Variants of a minibinder against a bacterial nitroreductase domain-containing protein

Target, a bacterial nitroreductase domain-containing protein (possibly one domain of it): MPLIVAVQDPATVRQLSHMNAQVIGNDSDPYYGAPTVLVILAERSRRTYLLDGAAVMTTLVNAAHAVGLGSCWIHRAKEMFESEEGKALLQKWGIEGDYEGIGQVILGYPAGPAPEPAPRKENYVIRV

Starting minibinder, 63 residues: MVPTKKELKELKKLARKLGGLEFIAYAAKLLMNLGFSSVEIIILITFVLGGADDDDIIEFFSN

Here is the predicted structure of the unmutated complex.
């Protein structure tokens, strides 16, 4: 089972937002003011850790829909937790081992418009 | 709020019976009626479907 770190402390949410934006040199808030961030980490020693992490992310998003809470899958968790600041956060949280950031799910009321879905690739469904 | 071992056993039984999305919809309503918050429900459902150990789940919700 991948780790879920539930972050609701506003200062820590702001720290994570800044770390995420810094991955691409951005000043915007990638969390859109969401009050809750769930950070998903998976241990690299598991052969399927990327798939396990993605499954947890999808379950969280579906469960958020079921309770009527807005949610969004946020990228760049790998880069966040490879940074020196990210490693220090893992240590502060008592997380030991070779964990990779898989993703983040922001939860709460939209602070702005929900992101538009990416356009689907033409012929993304192939019947055989 | 902290789930009991009895509640976790029943949730895991329901997850096996109903399958992923049907379980999520049903368990969300059940857990709301039991008084769990939306964030707690999301995490608890995910732990159950992810096969987390009952003692680890209880510890998470106890902190």
């Amino acid at each position: 089972m991948p780790l879920i770190v539930a972050v609701q402390d506003p200062a820590t949410v702001r720290q994570l937002s800044h770390m995420n934006a810094q991955v691409i040199g951005n000043d915007s808030d990638p969390y859109y003011g969401a009050p809750t961030v769930l950070v998903i980490l998976a241990e690299r020693s598991r052969r399927t850790y990327l798939l396990d992490g993605a499954a947890v992310m999808t379950t969280l998003v579906n469960a958020a829909h079921a309770v009527g809470l807005g949610s969004c899958w946020i990228h760049r968790a790998k880069e966040m937790f490879e940074s020196e600041e990210g490693k220090a956060l893992l240590q502060k949280w008592g997380i030991e081992g070779d964990y990779e950031g898989i993703g983040q799910v922001i939860l709460g009321y939209p602070a702005g418009p929900a992101p538009e879905p990416a356009p689907r690739k033409e012929n993304y469904v192939i019947r055989v | 709020m902290v789930p009991t071992k009895k509640e976790l056993k029943e949730l895991k039984k329901l997850a096996r019976k109903l399958g992923g999305l049907e379980f999520i919809a049903y368990a969300a309503k059940l857990l709301m009626n039991l008084g769990f918050s939306s964030v707690e429900i999301i995490i608890l459902i995910t732990f159950v479907l992810g096969g987390a150990d009952d003692d680890d789940i209880i510890e998470f919700f106890s902190n």

The site on the target is largely nonpolar. Its helical portion comprises Ala55, Val56, Thr59, Leu60, Asn62, Ala63, Ala64, Ala66 and Val67. Strands contribute Ile4, Ala6, Thr36, Leu38 and Leu107, and loops add Met1, Gln8 and Leu69. The starting binder faces this surface with its second and third helices.

All structures and outcomes here are computed predictions, and none has been measured. Mutations are always in the binder, and each variant is built on and compared with the best design so far.

1. Problem: Binder Thr46 lies in helix 3. What does Thr46Ile do to the starting design? Solution: The mutation is predicted to be damaging and is dropped. Threonine fits against target Ile4, Val56, Thr59 and Leu60, surroundings that might seem to suit isoleucine. The variant cannot be placed reliably on the target, however, so crowding by the larger side chain is only a guess.

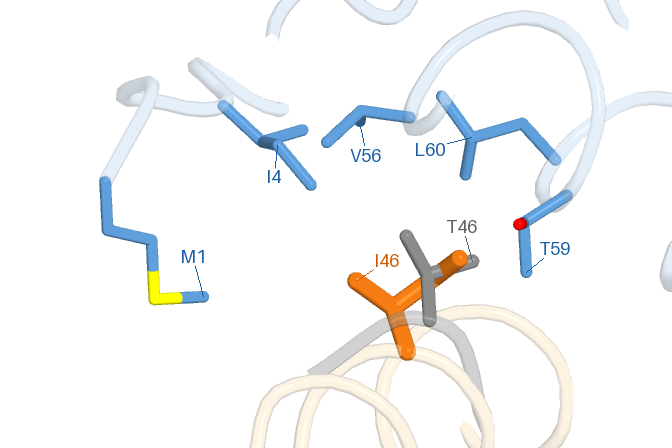
Thr46Ile, with the old side chain in gray, the new one in orange, and target Met1, Ile4, Val56, Thr59 and Leu60 in blue. Dashes in these pictures mark polar contacts in a single prediction; a bond that most other predictions lack is treated as absent in the text.

2. Problem: How does the binder fare with Leu21Met in helix 2 and Ser38Lys in helix 3? Solution: The modelled interface improves greatly, and both mutations are carried forward. Methionine meets target Asn62 as leucine does. Serine touches only target Val67, whereas lysine also reaches target Leu69 and hydrogen-bonds to the Val67 backbone. Binder Met32 loses its contact with that valine. Lysine's reach probably explains the gain, although neither mutation is tested alone.

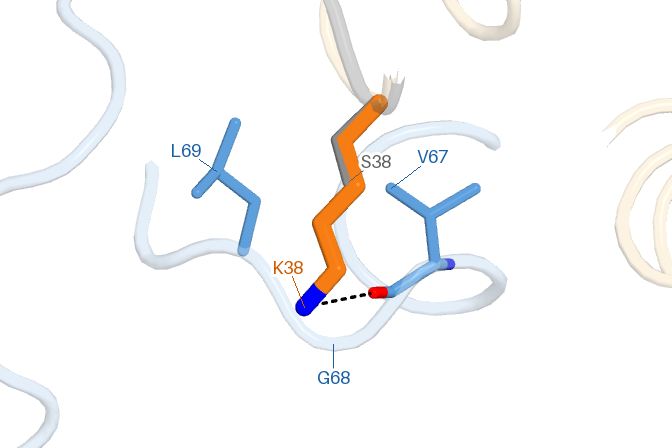
Ser38Lys beside target Val67, Gly68 and Leu69.

3. Problem: What follows when Ile24Val shortens a side chain in helix 2? Solution: The modelled interface deteriorates, so Ile24 stays. Isoleucine spans target Asn62 and Ala63, while valine reaches only Ala63. Being one carbon smaller, it seems to cover too little of the target helix.

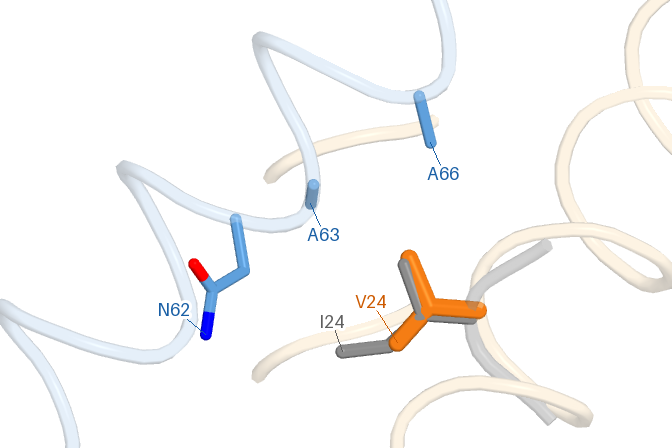
Ile24Val facing target Asn62, Ala63 and Ala66.

4. Problem: Gly50His adds a side chain in helix 3. What is the effect? Solution: It is predicted to be highly advantageous and joins the best design so far. Glycine only grazes target Met1. Histidine lies against target Met1, Ala55, Val56 and Thr59 and forms a hydrogen bond with Thr59. A ring that both fills space and offers a polar partner appears to outweigh the loss of contact between binder Thr46 and target Val56.

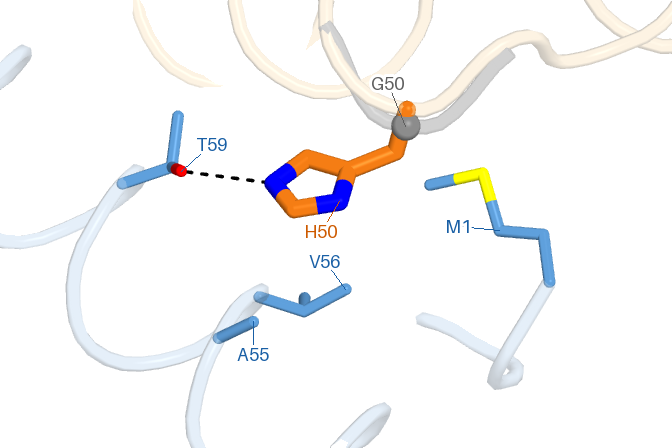
Gly50His among target Met1, Ala55, Val56 and Thr59.

5. Problem: How does Phe60Leu, in binder helix 4, compare? Solution: The modelled interface deteriorates sharply, and Phe60 is retained. Phenylalanine only brushes target Ile4 and Ala6, and leucine makes no lasting contact. Binder Thr46 gains target Ile4 and Val56, while binder Ile42 loses target Leu69. These shifts do not explain so large an effect; the aromatic ring may support the binder's own fold.

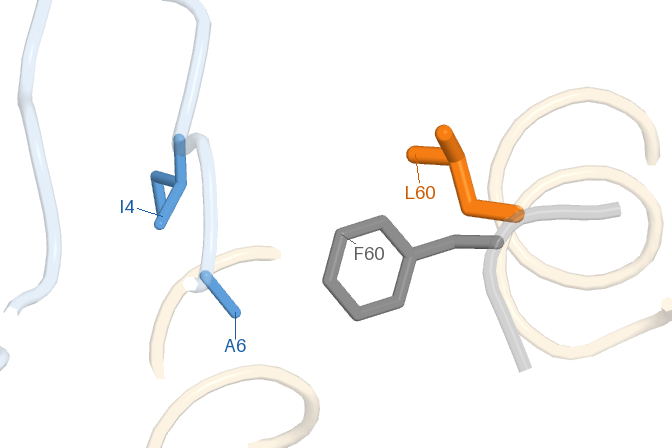
Phe60Leu near target Ile4 and Ala6.

6. Problem: What happens when helix 3 carries both Val39Ile and His50Asp? Solution: The pair is predicted to be severely damaging, and neither is kept. Binder residue 39 exchanges target Leu107 for Thr36. Aspartate loses histidine's hydrogen bond to target Thr59 and only skims target Met1, Pro2 and Val56. A short, charged group plausibly suits this mostly nonpolar patch poorly, though Val39Ile may share the blame.

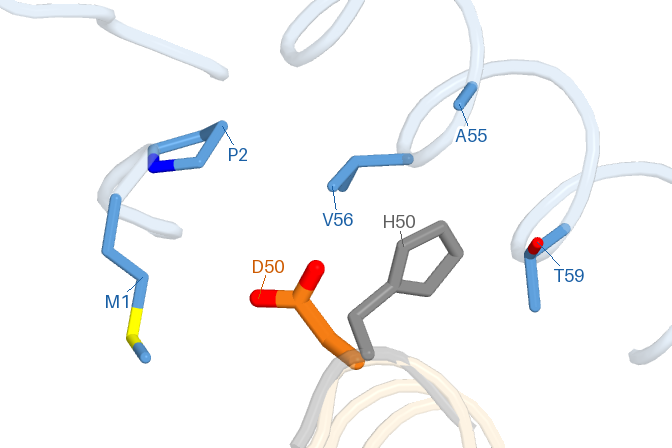
His50Asp with target Met1, Pro2, Ala55, Val56 and Thr59.

7. Problem: Ile42Leu moves a side-chain branch in helix 3. How does the design respond? Solution: The modelled interface deteriorates greatly, so Ile42 remains. Isoleucine nestles among target Leu60, Ala63, Ala64, Val67, Leu69 and Leu107, of which leucine keeps only Ala63, Ala64 and Leu107. The two are similarly hydrophobic, which points to shape as the difficulty in this particular design.

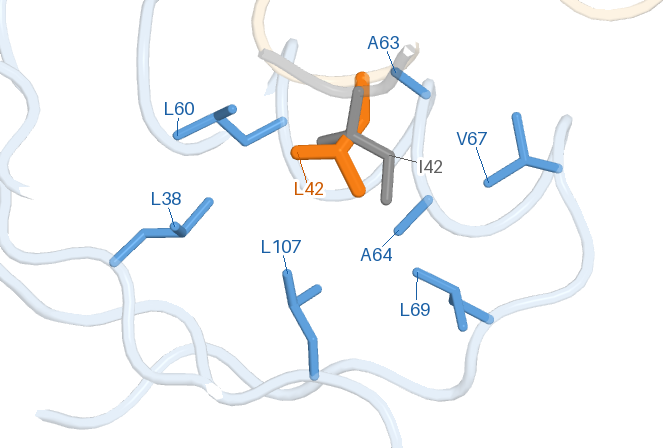
Ile42Leu amid target Leu60, Ala63, Ala64, Val67, Leu69 and Leu107.

8. Problem: What comes of combining Ile24Val in helix 2 with Thr46Ser in helix 3? Solution: The combination is predicted to be very damaging and is set aside. Valine again loses target Asn62. Serine, lacking threonine's methyl group, holds target Leu60 but gives up Thr59. The setback exceeds that of Ile24Val alone, which suggests that the methyl matters, although the earlier variant lacks His50.

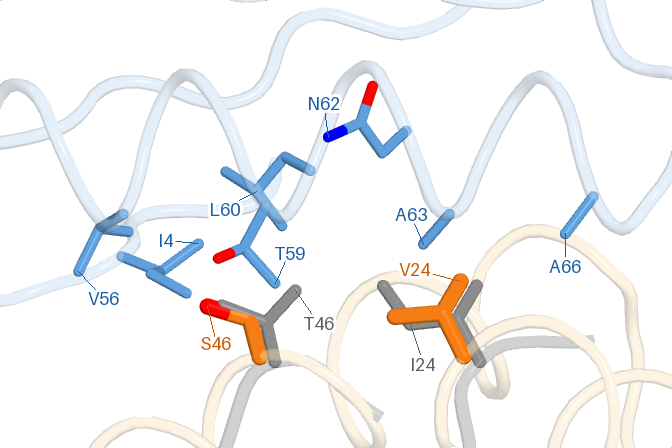
Thr46Ser and Ile24Val opposite target Thr59, Leu60, Asn62 and Ala63.

9. Problem: Lys38Ser and His50Ser in helix 3 accompany Ile57Phe in helix 4. What results? Solution: Together they are predicted to be severely damaging, and all are discarded. No dependable bound arrangement emerges. Serine is probably too short to reproduce lysine's hydrogen bond to target Val67 or histidine's to target Thr59. Binder Ile57 has no consistent target contact, and the effect of replacing it is unknown.

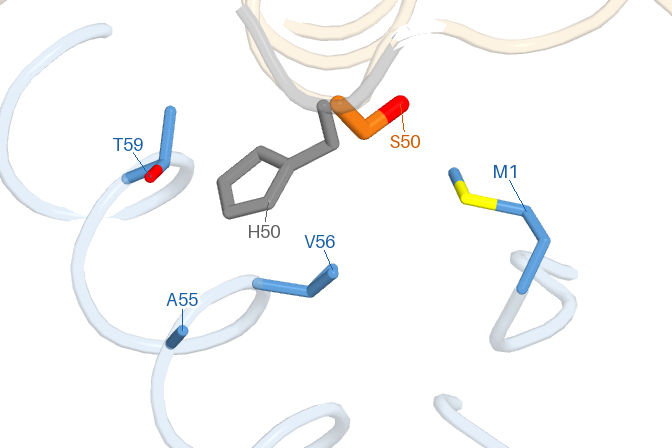
His50Ser alongside target Met1, Ala55, Val56 and Thr59.

10. Problem: What do Lys38Arg and Ile41Ala in helix 3 do together with Ala52Lys in a loop? Solution: The modelled interface improves, and all three are carried forward. Arginine preserves the hydrogen bond to the target Val67 backbone and the contacts with Val67 and Leu69. Binder Ala41 largely withdraws from target Val67, while binder Met32 returns to it. Lys52 rests against target Met1, which alanine scarcely reaches, and binder Ile42 loses target Leu69. The added coverage of Met1 may help, but no single mutation can be credited.

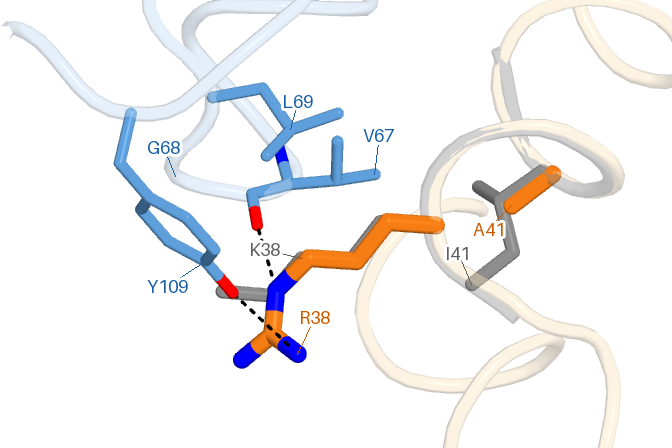
Lys38Arg and Ile41Ala near target Val67, Gly68, Leu69 and Tyr109.

11. Problem: How does a variant with Val39His and His50Asp, both in helix 3, perform? Solution: The mutations are predicted to be highly damaging and are not adopted. In the best design so far, Val39 touches target Thr36 and Leu107, and His50 hydrogen-bonds to target Thr59. The variant's placement is too uncertain to assign contacts. Aspartate is again a suspect, though a polar ring beside target Leu107 could also be costly.

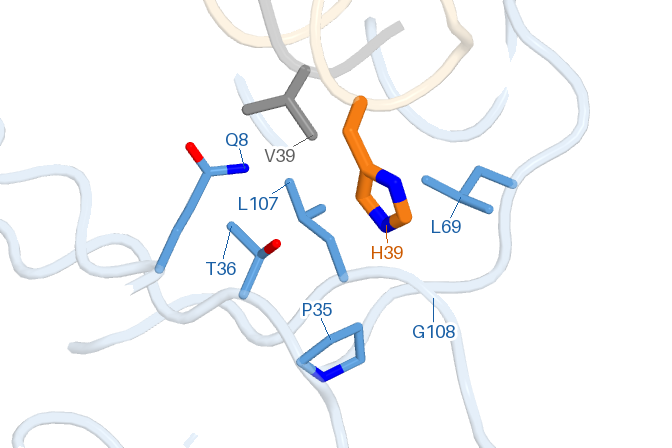
Val39His with target Gln8, Thr36, Leu69 and Leu107.

12. Problem: What is the outcome of Met21Gln in helix 2 with Ala41Ile and His50Glu in helix 3? Solution: The modelled interface deteriorates steeply, and none is kept. Glutamine has only a glancing contact with target Asn62. Ile41 regains target Val67 as binder Met32 loses it. Of histidine's target partners, glutamate retains just Val56, with no hydrogen bond, and binder Phe47 leaves target Met1. Losing histidine is a likely cause, but it is not isolated here.

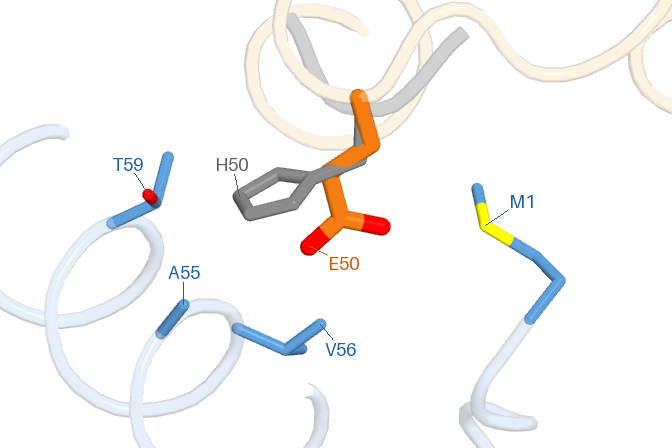
His50Glu beside target Met1, Ala55, Val56 and Thr59.

13. Problem: What if His50Glu is paired with Arg38Lys, also in helix 3? Solution: This too is predicted to be very damaging, so Arg38 and His50 stay. Lysine reproduces arginine's interactions with target Val67 and Leu69. Glutamate again holds only target Val56, and binder Phe47 again loses target Met1. With the contacts of binder position 38 intact, the evidence points more firmly to glutamate as a poor substitute for the ring.

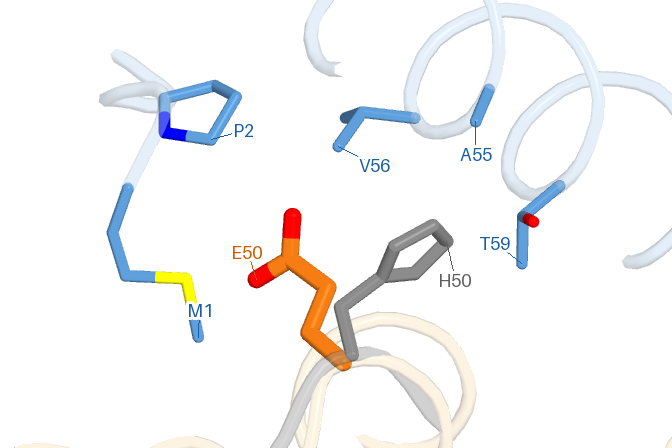
His50Glu near target Met1, Pro2, Ala55, Val56 and Thr59.

14. Problem: Ala28Ile in helix 2 comes with Arg38Ser and His50Gly in helix 3. How does this variant compare? Solution: The set is predicted to be severely damaging and is rejected. The binder has no trustworthy position on the target. Serine and glycine remove the side chains that hydrogen-bond to target Val67 and Thr59. Yet the starting design has both small residues, so crowding where Ala28 meets target Ala66 may also contribute.

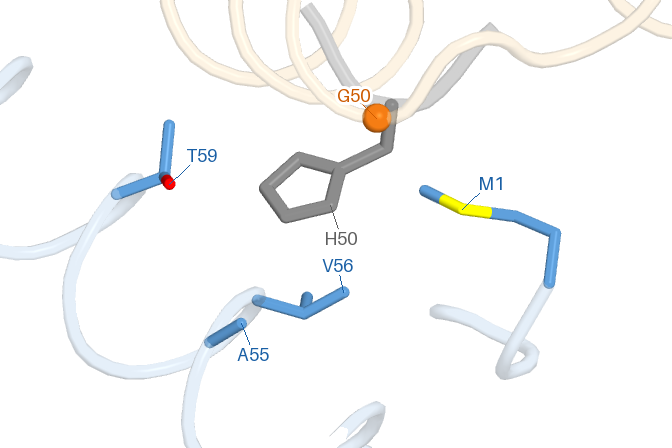
His50Gly facing target Met1, Ala55, Val56 and Thr59.

15. Problem: What do the neighboring helix 3 mutations Ala41His and Ile42Met produce? Solution: The modelled interface deteriorates greatly, leaving the best design so far unchanged. Histidine makes fuller contact with target Val67 than alanine does. Methionine keeps target Leu60, Ala63, Ala64 and Leu107 but loses Val67. Its flexible chain may fit less snugly than isoleucine, or the histidine may intrude; the two effects cannot be separated.

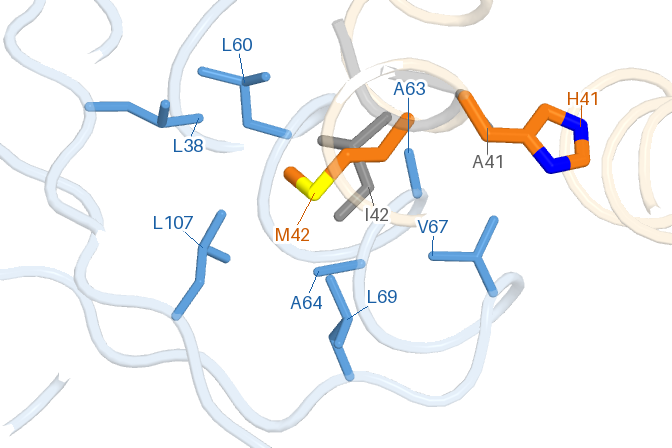
Ile42Met and Ala41His with target Leu60, Ala63, Ala64, Val67 and Leu107.

16. Problem: What does Ile42Leu do in a binder that now carries Arg38, Ala41 and Lys52? Solution: It is predicted to be tolerated, with no clear gain, so Ile42 stays. Leucine loses target Leu60 but this time keeps Val67, along with Ala63, Ala64 and Leu107. Binder Ala28 gains target Val67, and binder Val39 loses target Thr36. The contrast with variant 7 suggests that neighbors matter, with the smaller Ala41 perhaps giving leucine room.

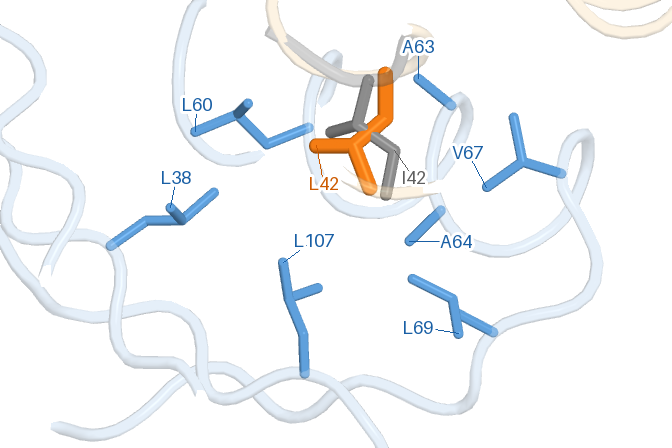
Ile42Leu among target Leu60, Ala63, Ala64, Val67 and Leu107.

17. Problem: How does the design respond to Met21Gln and Ile24Met in helix 2? Solution: The modelled interface holds about level, and the pair is not carried forward. Glutamine hardly reaches target Asn62, whereas Met24 keeps target Asn62 and Ala63 and extends to Thr59. Binder Ala28 and Leu49 pick up target Val67 and Thr59, respectively. These gains may offset the weaker contact at binder position 21, or both mutations may matter little.

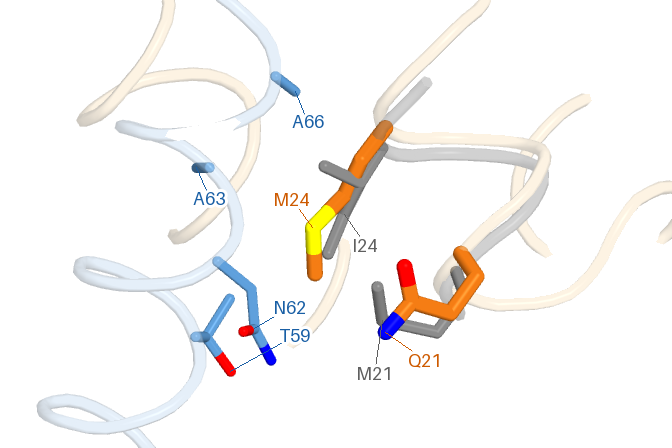
Ile24Met and Met21Gln along target Thr59, Asn62, Ala63 and Ala66.

18. Problem: What follows from Ala41Gln and Ile43Ala in helix 3? Solution: They are predicted to be highly damaging, and both are dropped. Glutamine settles against target Val67, which binder Met32 loses. Ala43 cannot maintain isoleucine's contact with target Leu38, and binder Val39 parts from target Thr36 and Leu107. Reduced hydrophobic coverage of the target's strands is a plausible cause, though glutamine may add to the cost.

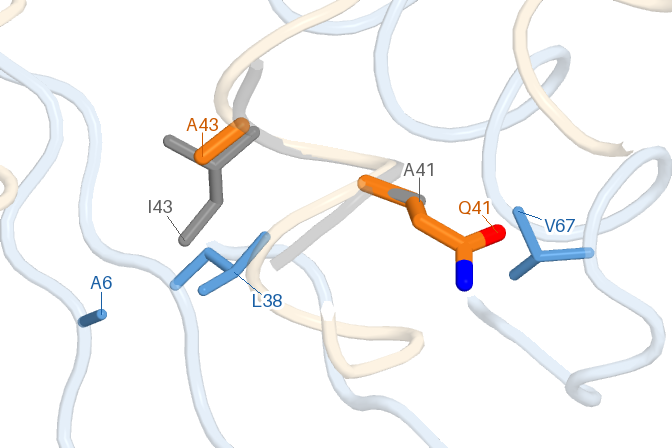
Ala41Gln and Ile43Ala with target Ala6, Leu38 and Val67.

19. Problem: Arg38Ile puts a branched hydrophobic side chain in helix 3. What is the effect? Solution: The modelled interface deteriorates sharply, so Arg38 is retained. Isoleucine still touches target Val67 and Leu69, but its side chain cannot hydrogen-bond to the Val67 backbone. Binder Ala28 and Ile45 also lose target Ala66 and Ala63, respectively, suggesting that the bond helps seat both helices.

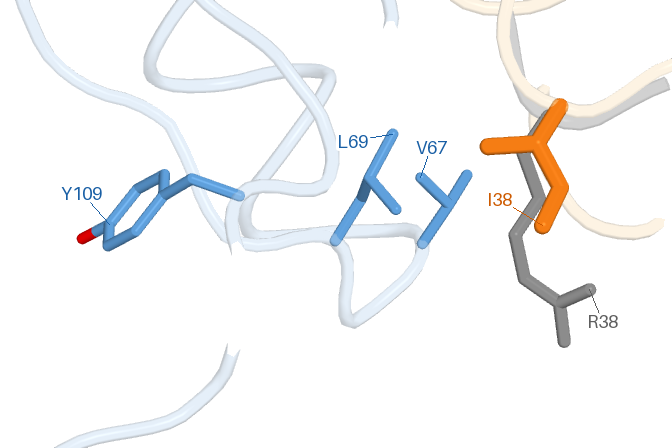
Arg38Ile beside target Val67, Leu69 and Tyr109.

The best design overall is variant 10, which differs from the start by Leu21Met, Ser38Arg, Ile41Ala, Gly50His and Ala52Lys. Its interface is modelled with confidence and is predicted to be greatly improved.

Its sequence: MVPTKKELKELKKLARKLGGMEFIAYAAKLLMNLGFSRVEAIILITFVLHGKDDDDIIEFFSN

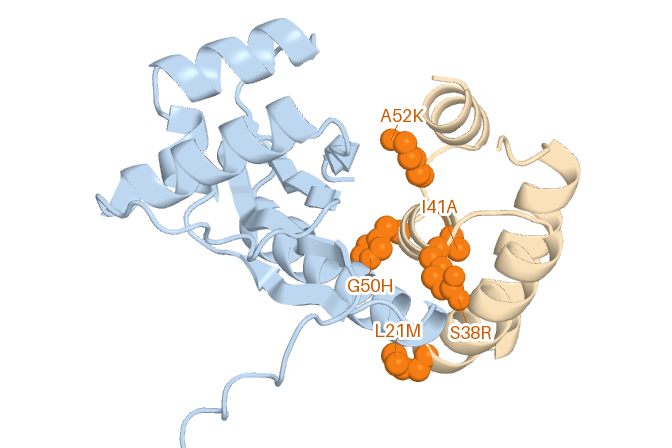
The whole final complex, with the target in pale blue, the binder in pale orange, and side chains that differ from the start as orange spheres.

Against this target, the predictions favor a closely fitted hydrophobic face on helix 3 with a hydrogen bond near each end. Binder position 38 does best with a long donor, arginine or lysine, that reaches the target Val67 backbone. Position 50 does best with histidine, which covers target Met1, Ala55 and Val56 and bonds to Thr59.

Between them, the models favor binder Ile42 in the nonpolar patch around target Ala63, Val67 and Leu107, with leucine tolerated in only one setting. At binder position 46, threonine is preferred to isoleucine and probably to serine. Binder Val39 and Ile43 cover the target's strands, and a small Ala41 and a long Lys52 suit the edges, although these positions change only alongside others. Beyond that face, binder position 24 favors a side chain long enough to reach target Asn62, and binder Phe60 is worth keeping despite its slight contact.

The predictions argue against acidic or very small residues at binder position 50, a short or purely hydrophobic side chain at 38, and trimming the hydrophobic side chains at 24, 60 and probably 43.